Mutating a minibinder against a phage terminase small subunit

The target is a P27 family phage terminase small subunit from Bradyrhizobium quebecense.

Target sequence: MTEHPVGNPPDHLSAETRVWWKQIAEHFDFEAYQRRVLQACAEAWDRKEQARLALVQYGLTYEDAKGMVRARPEIMIERDSRTAYLRAMRELDLEKAPPPNLRKTWEGEQPWEGQDT

Starting binder: PLLEEVVDALIRAIYRALRRRGIYIRISRDMVREIARGLEGMEDRNNLFASLVEATGDVLDELGVEMPPEDVEEAGREALEELERRERRR

Predicted complex (target, then binder):
Amino acid sequence: MTEHPVGNPPDHLSAETRVWWKQIAEHFDFEAYQRRVLQACAEAWDRKEQARLALVQYGLTYEDAKGMVRARPEIMIERDSRTAYLRAMRELDLEKAPPPNLRKTWEGEQPWEGQDT
Amino acid sequence: PLLEEVVDALIRAIYRALRRRGIYIRISRDMVREIARGLEGMEDRNNLFASLVEATGDVLDELGVEMPPEDVEEAGREALEELERRERRR
């Protein structure tokens, strides 16, 4: 396949994130630039999760060869990736256009639709 | 540790880090307090160290300043050392 339509997530994303991507792409109509933002969003989420899981498994610190306690770099990777994810989600503005299947279950006004100034 | 001592330690360490880079920006104490709330009462030294490093990054982001991870860790360590000095003086 020489094409990568918006509904087809990059292969390097985690399985969970590829499922999420397909769900989003099925329910929203994206411009080409939005696909690039979606990819950045998906990659940031995967990096955040990889860093989080490493911190769960190995802890927050380690001792170097000289016995000094060092902060694991995953601390800042998780923080930076979480920030990148939230910024990409804001740029996609998915809260303004709910997935088509979810529209049938929404009964109230969506706050973000009236707050853009 | 007491919240206001955490705030003091972070502000001192971050000013030192900024001055080493020739940056003279005023740090809002209220902003640091908001970032530092979760560190109050934290007893585990490694958790506190890691949290101080993360808080340092958050403060620098609010200031619009980027630093290498090594410098952020150093500031967090300096803040931890300041808190430990205060506990010894009780």

Every structure and every shift in binding described here is a computer prediction, unchecked by experiment.

Q: What does N46I+E54D+V72A+R77H do to the starting binder?

A: The candidate is less likely to bind, by the model. The first two mutations sit in the binder's helix 3 and the others in helix 4. Neither sequence docks convincingly, so there are no contacts to explain the drop. The starting binder remains the working design.

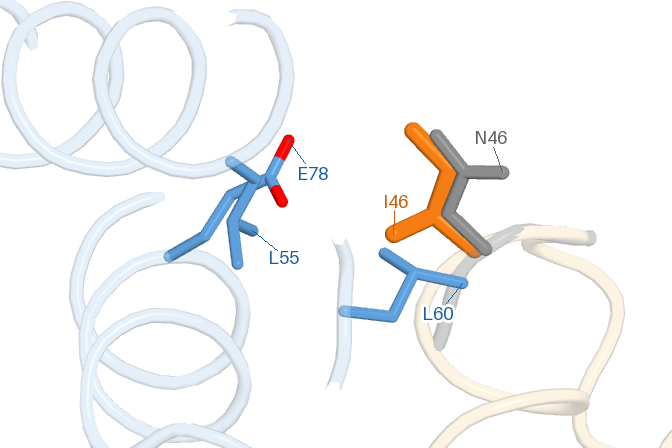
N46I near target Leu55, Leu60 and Glu78, with the old binder overlaid on the new pose, the old side chain gray, the new one orange and target residues blue. Throughout, dashed lines are the polar contacts of just the one model drawn; the text follows the consensus of the predictions, so the two can differ.

Q: How does N47Q+D58T+E73L+R77H compare?

A: It is predicted to be harmful. These mutations remove two acids from helices 3 and 4, but the binder still has no reliable placement, and the cause is unclear.

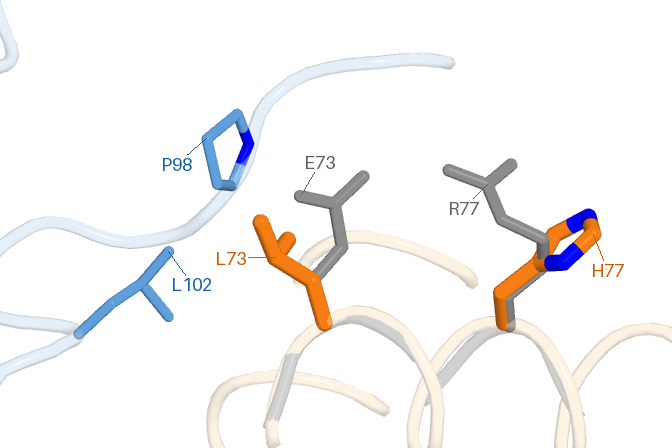
E73L and R77H with target Pro98 and Leu102, the old binder overlaid on the new pose.

Q: What about E66K alone?

A: The model makes this candidate less likely to bind. It reverses a charge in a binder loop, with no trustworthy interface before or after.

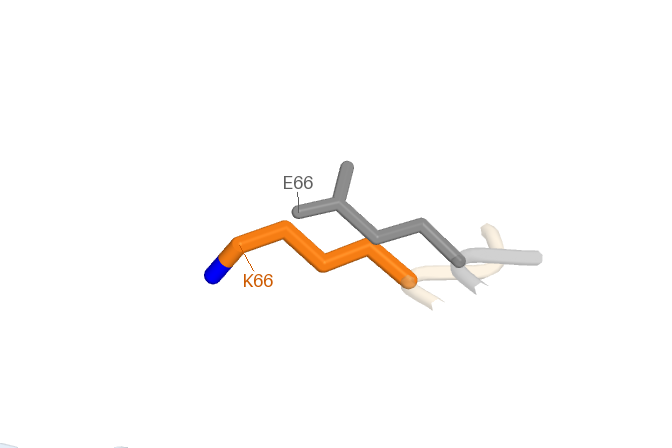
E66K, with no target residue near enough to draw.

Q: What happens with F49K?

A: The mutation is predicted to be harmful. A greasy ring on helix 3 becomes a flexible, charged chain, and the docking stays uncertain.

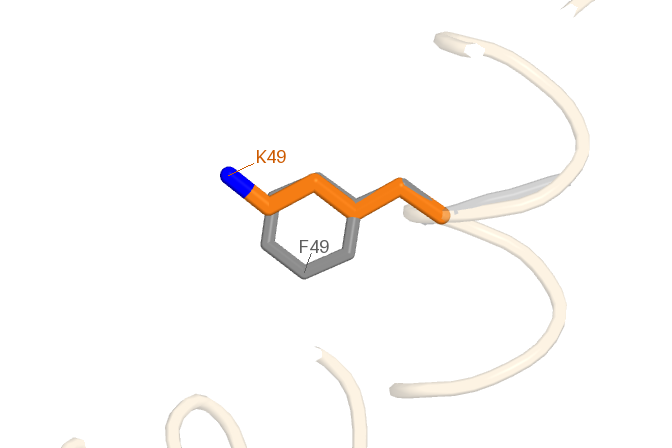
F49K, with the old binder overlaid on the new pose and no target residue near enough to draw.

Q: How does F49Y+A50W+D58Q+D61E fare?

A: It is less likely to bind, by the model. All four mutations lie on helix 3, and without a dependable pose none can be singled out.

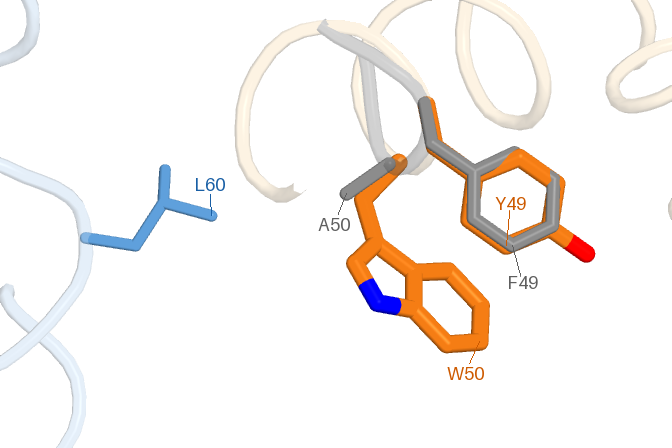
F49Y and A50W with target Leu60, the old binder overlaid on the new pose.

Q: What is the effect of G57V?

A: Valine here is predicted to be harmful. It adds branched bulk to helix 3 where there was no side chain, but no clear complex emerges to show whether crowding is the problem.

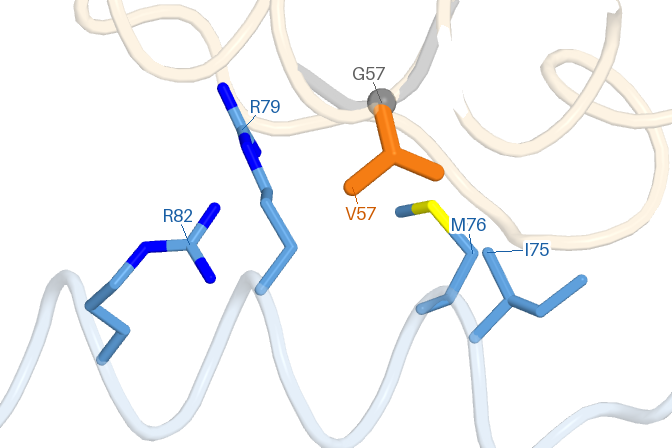
G57V near target Ile75, Met76, Arg79 and Arg82, the old binder overlaid on the new pose.

Q: What does E54Y do?

A: By the model, the binder becomes far more likely to bind, and it now docks in a definite way. The new tyrosine on helix 3 rests against target Ile75 and Arg79, hydrogen bonds to target Glu78, and makes a backbone hydrogen bond with Arg79.

Tyrosine plausibly suits this patch of target helix because its ring can cover nonpolar surface while its hydroxyl serves a polar partner. The original glutamate has no such ring and might be repelled by target Glu78. This candidate becomes the working design.

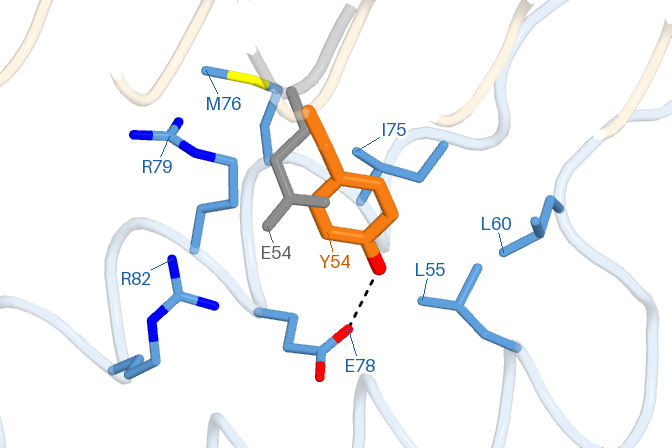
E54Y among target Leu55, Leu60, Ile75, Met76, Glu78, Arg79 and Arg82.

Q: What comes of adding S28D?

A: It is predicted to be harmless, with no real gain. This binder loop position makes no lasting contact with the target as serine or aspartate. The working design keeps serine.

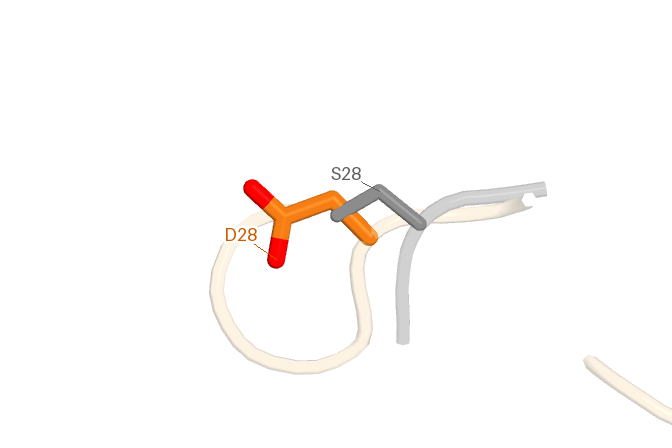
S28D, with no target residue near enough to draw.

Q: How does N47R+F49Q+D61R+E73N turn out?

A: The combination is predicted to be very harmful, and the defined pose is lost. In the working design, binder Asn47 only grazes target Leu60, while binder Phe49 lies against the target strand at Val69, Arg70 and Ala71. Binder Asp61 forms a salt bridge with target Arg79. Binder Glu73 forms one with target Arg70 and hydrogen bonds to the backbone of target Ala71.

The candidate gives up the ring and both acids, and puts a positive charge where target Arg79 was paired. Any of these could contribute.

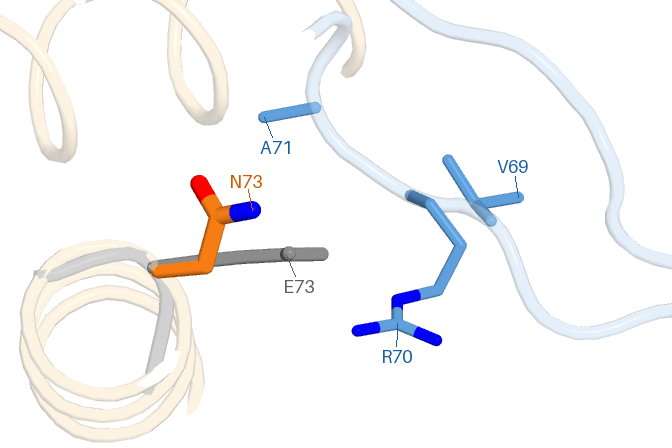
E73N beside target Val69, Arg70 and Ala71, the candidate overlaid on the earlier design's pose.

Q: What does V53I change?

A: It is predicted to be harmless, leaving the binder about where it was. On helix 3, valine touches target Ala71, whereas the larger isoleucine touches target Ile75. Meanwhile binder Phe49 loses its packing against target Val69 and Arg70. Contacts seem to be traded rather than added, and valine stays.

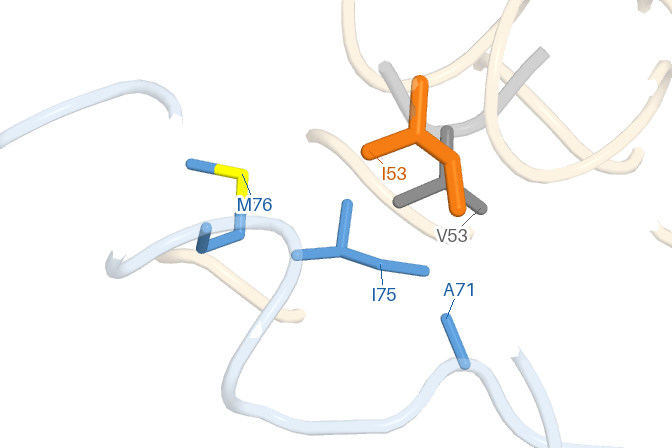
V53I with target Ala71, Ile75 and Met76.

Q: And N46L+Y54F+D61R+R77Q?

A: This candidate is far less likely to bind, by the model, and has no convincing pose. Y54F removes the hydroxyl that can bond to target Glu78, and D61R again replaces the partner of target Arg79 with a like charge. R77Q alters a helix 4 residue that lay against target Met68 and bonded to the backbone of target Val69. Binder Asn46 had only brushed target Thr61 and Val69. With all four changed together, the hydroxyl's own worth remains unknown.

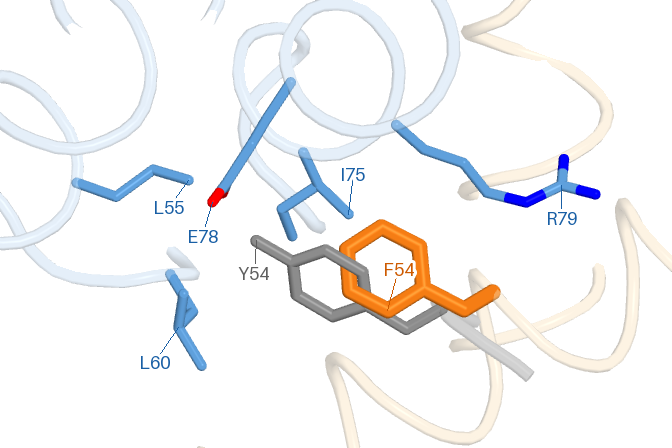
Y54F with target Leu55, Leu60, Ile75, Glu78 and Arg79.

Q: What is the result of A50V?

A: It is predicted to be harmful. Alanine on helix 3 sits against target Leu60, and valine keeps that contact while also reaching target Ile75. More contact is evidently not always better. The space may be tight, or the cost may come from valine's weaker preference for helices. Alanine stays.

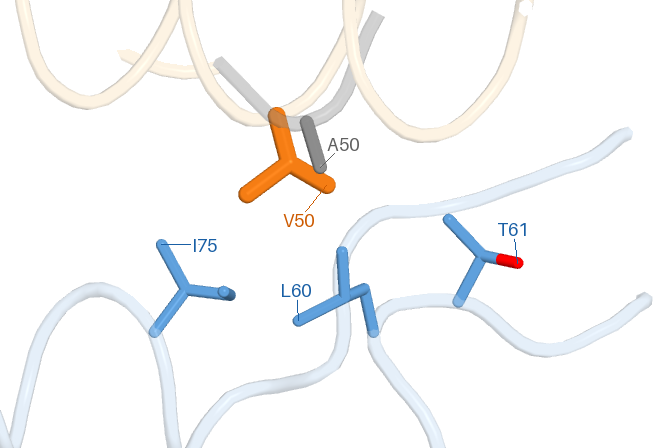
A50V beside target Leu60, Thr61 and Ile75.

Q: Where does N46I+N47E+A50E+D58E lead?

A: The model finds it far less likely to bind, with no settled placement. Both binder asparagines had made only glancing contact. A50E brings a charge to a spot that rested on nonpolar target Leu60, and D58E lengthens an acid that was salt-bridged to target Arg79. Burying a charge is a plausible cost, though it is not tested alone.

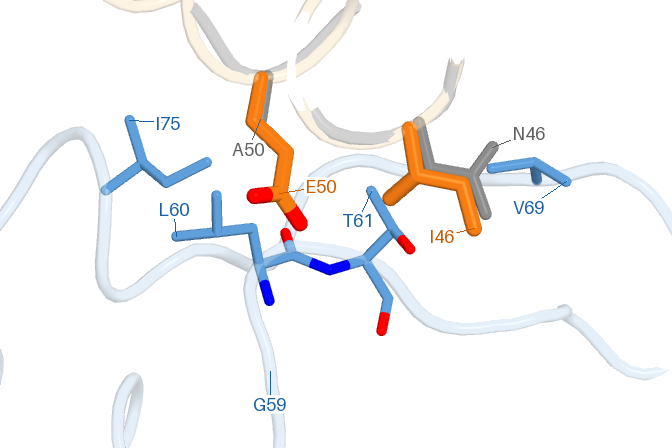
A50E and N46I near target Gly59, Leu60, Thr61, Val69 and Ile75, the candidate overlaid on the earlier design's pose.

Q: How about N46F+F49I+D58S+V72A?

A: These mutations are predicted to be very harmful, and the docking again becomes uncertain. F49I removes the ring lying on the target strand, D58S removes an acid paired with target Arg79, and V72A shortens a helix 4 side chain that touched target Met76. N46F adds bulk at a lightly engaged position. Several small losses may add up.

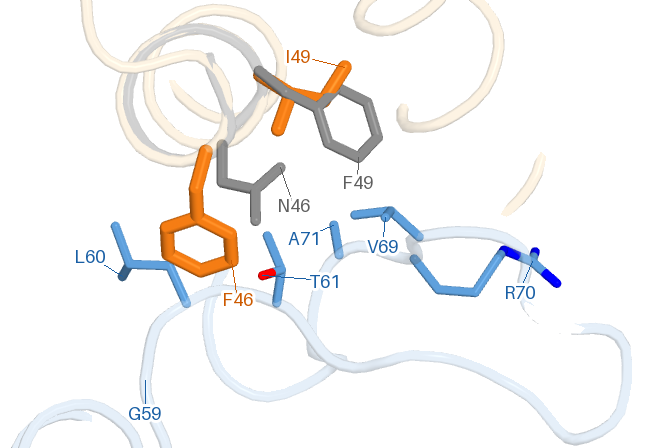
F49I and N46F near target Gly59, Leu60, Thr61, Val69, Arg70 and Ala71, the candidate overlaid on the earlier design's pose.

Q: What does S28D+D44E+D61E+E66K do?

A: The candidate is far more likely to bind, by the model. Binder positions 28, 44 and 66 lie in loops and have no stable target contact before or after. On helix 3, binder Asp61 had paired with target Arg79 but sat close to the like charge of target Asp80. The longer glutamate keeps that salt bridge, adds one to target Arg87 and rests on target Thr83.

Elsewhere, binder Asn47 settles against target Leu60 and hydrogen bonds to target Trp112 and Glu113. Binder Phe49 lets go of target Val69, and binder Gly57 loses a backbone hydrogen bond to target Arg79.

The extra reach at 61 is an appealing explanation, but no candidate isolates it. D61E and E66K also appeared in candidates predicted to be harmful before Tyr54 was present, so context may matter. All four mutations enter the working design.

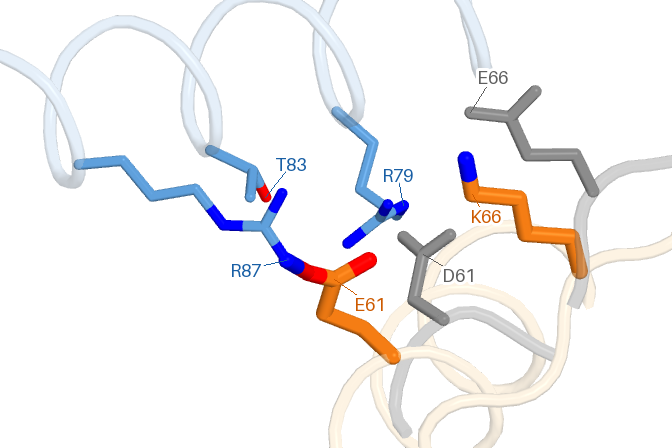
D61E and E66K, with target Arg79, Thr83 and Arg87.

Q: What follows from S51Q?

A: It is predicted to be very harmful. Serine on helix 3 fits against target Gln110, whereas glutamine loses that contact and only skims target Leu60. Binder Asn47 also loses its contacts with target Leu60, Trp112 and Glu113, although binder Phe49 regains target Val69. The longer side chain probably displaces the target loop carrying Gln110 to Glu113. Serine stays.

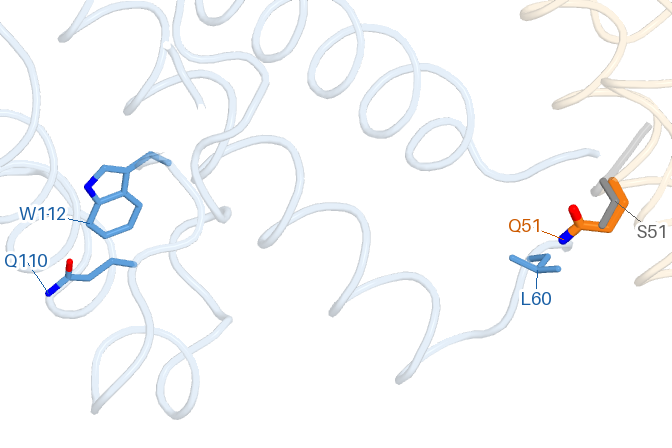
S51Q with target Leu60, Gln110 and Trp112.

The best design overall is the starting binder with S28D+D44E+E54Y+D61E+E66K. By the model, it is far more likely to bind than the start, and its interface is predicted with confidence.

Final binder: PLLEEVVDALIRAIYRALRRRGIYIRIDRDMVREIARGLEGMEERNNLFASLVYATGDVLEELGVKMPPEDVEEAGREALEELERRERRR

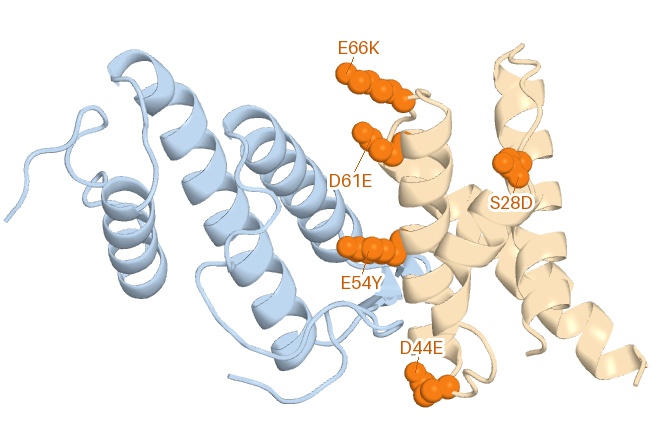
The whole final complex, with the target pale blue, the binder pale orange and side chains that differ from the start as orange spheres.

The predictions favor a binder anchored by tyrosine at position 54, the only mutation to bring a large gain alone. In the final complex it packs against target Ile75, Glu78, Arg79, Pro111 and Trp112, and hydrogen bonds to target Glu78 and Arg82. They also favor acids facing the target's arginines: binder Asp58 pairs with Arg79 and Arg82, binder Glu61 with Arg79 and Arg87, and binder Glu73 with Arg70.

Near the target's loops, the model prefers small side chains at binder Ala50 and Ser51, with binder Asn47 bonding to target Trp112 and Glu113 and binder Asn46 to target Thr61. Nonpolar binder residues cover much of the rest, with Phe49 on target Arg70 and Ala71, Val53 on target Ile75 and Met76, and Val72 on target Met76. Isoleucine is tolerated at 53. Binder Arg77 holds the target strand at Met68 and Val69, despite the nearby like charge of target Arg70.

The clearest thing to avoid, on these predictions, is extra bulk at binder positions 50 and 51. Arginine at 61, loss of the acids at 58 or 73, and loss of the ring at 49 also look unfavorable, though that evidence comes from combined mutations or uncertain poses.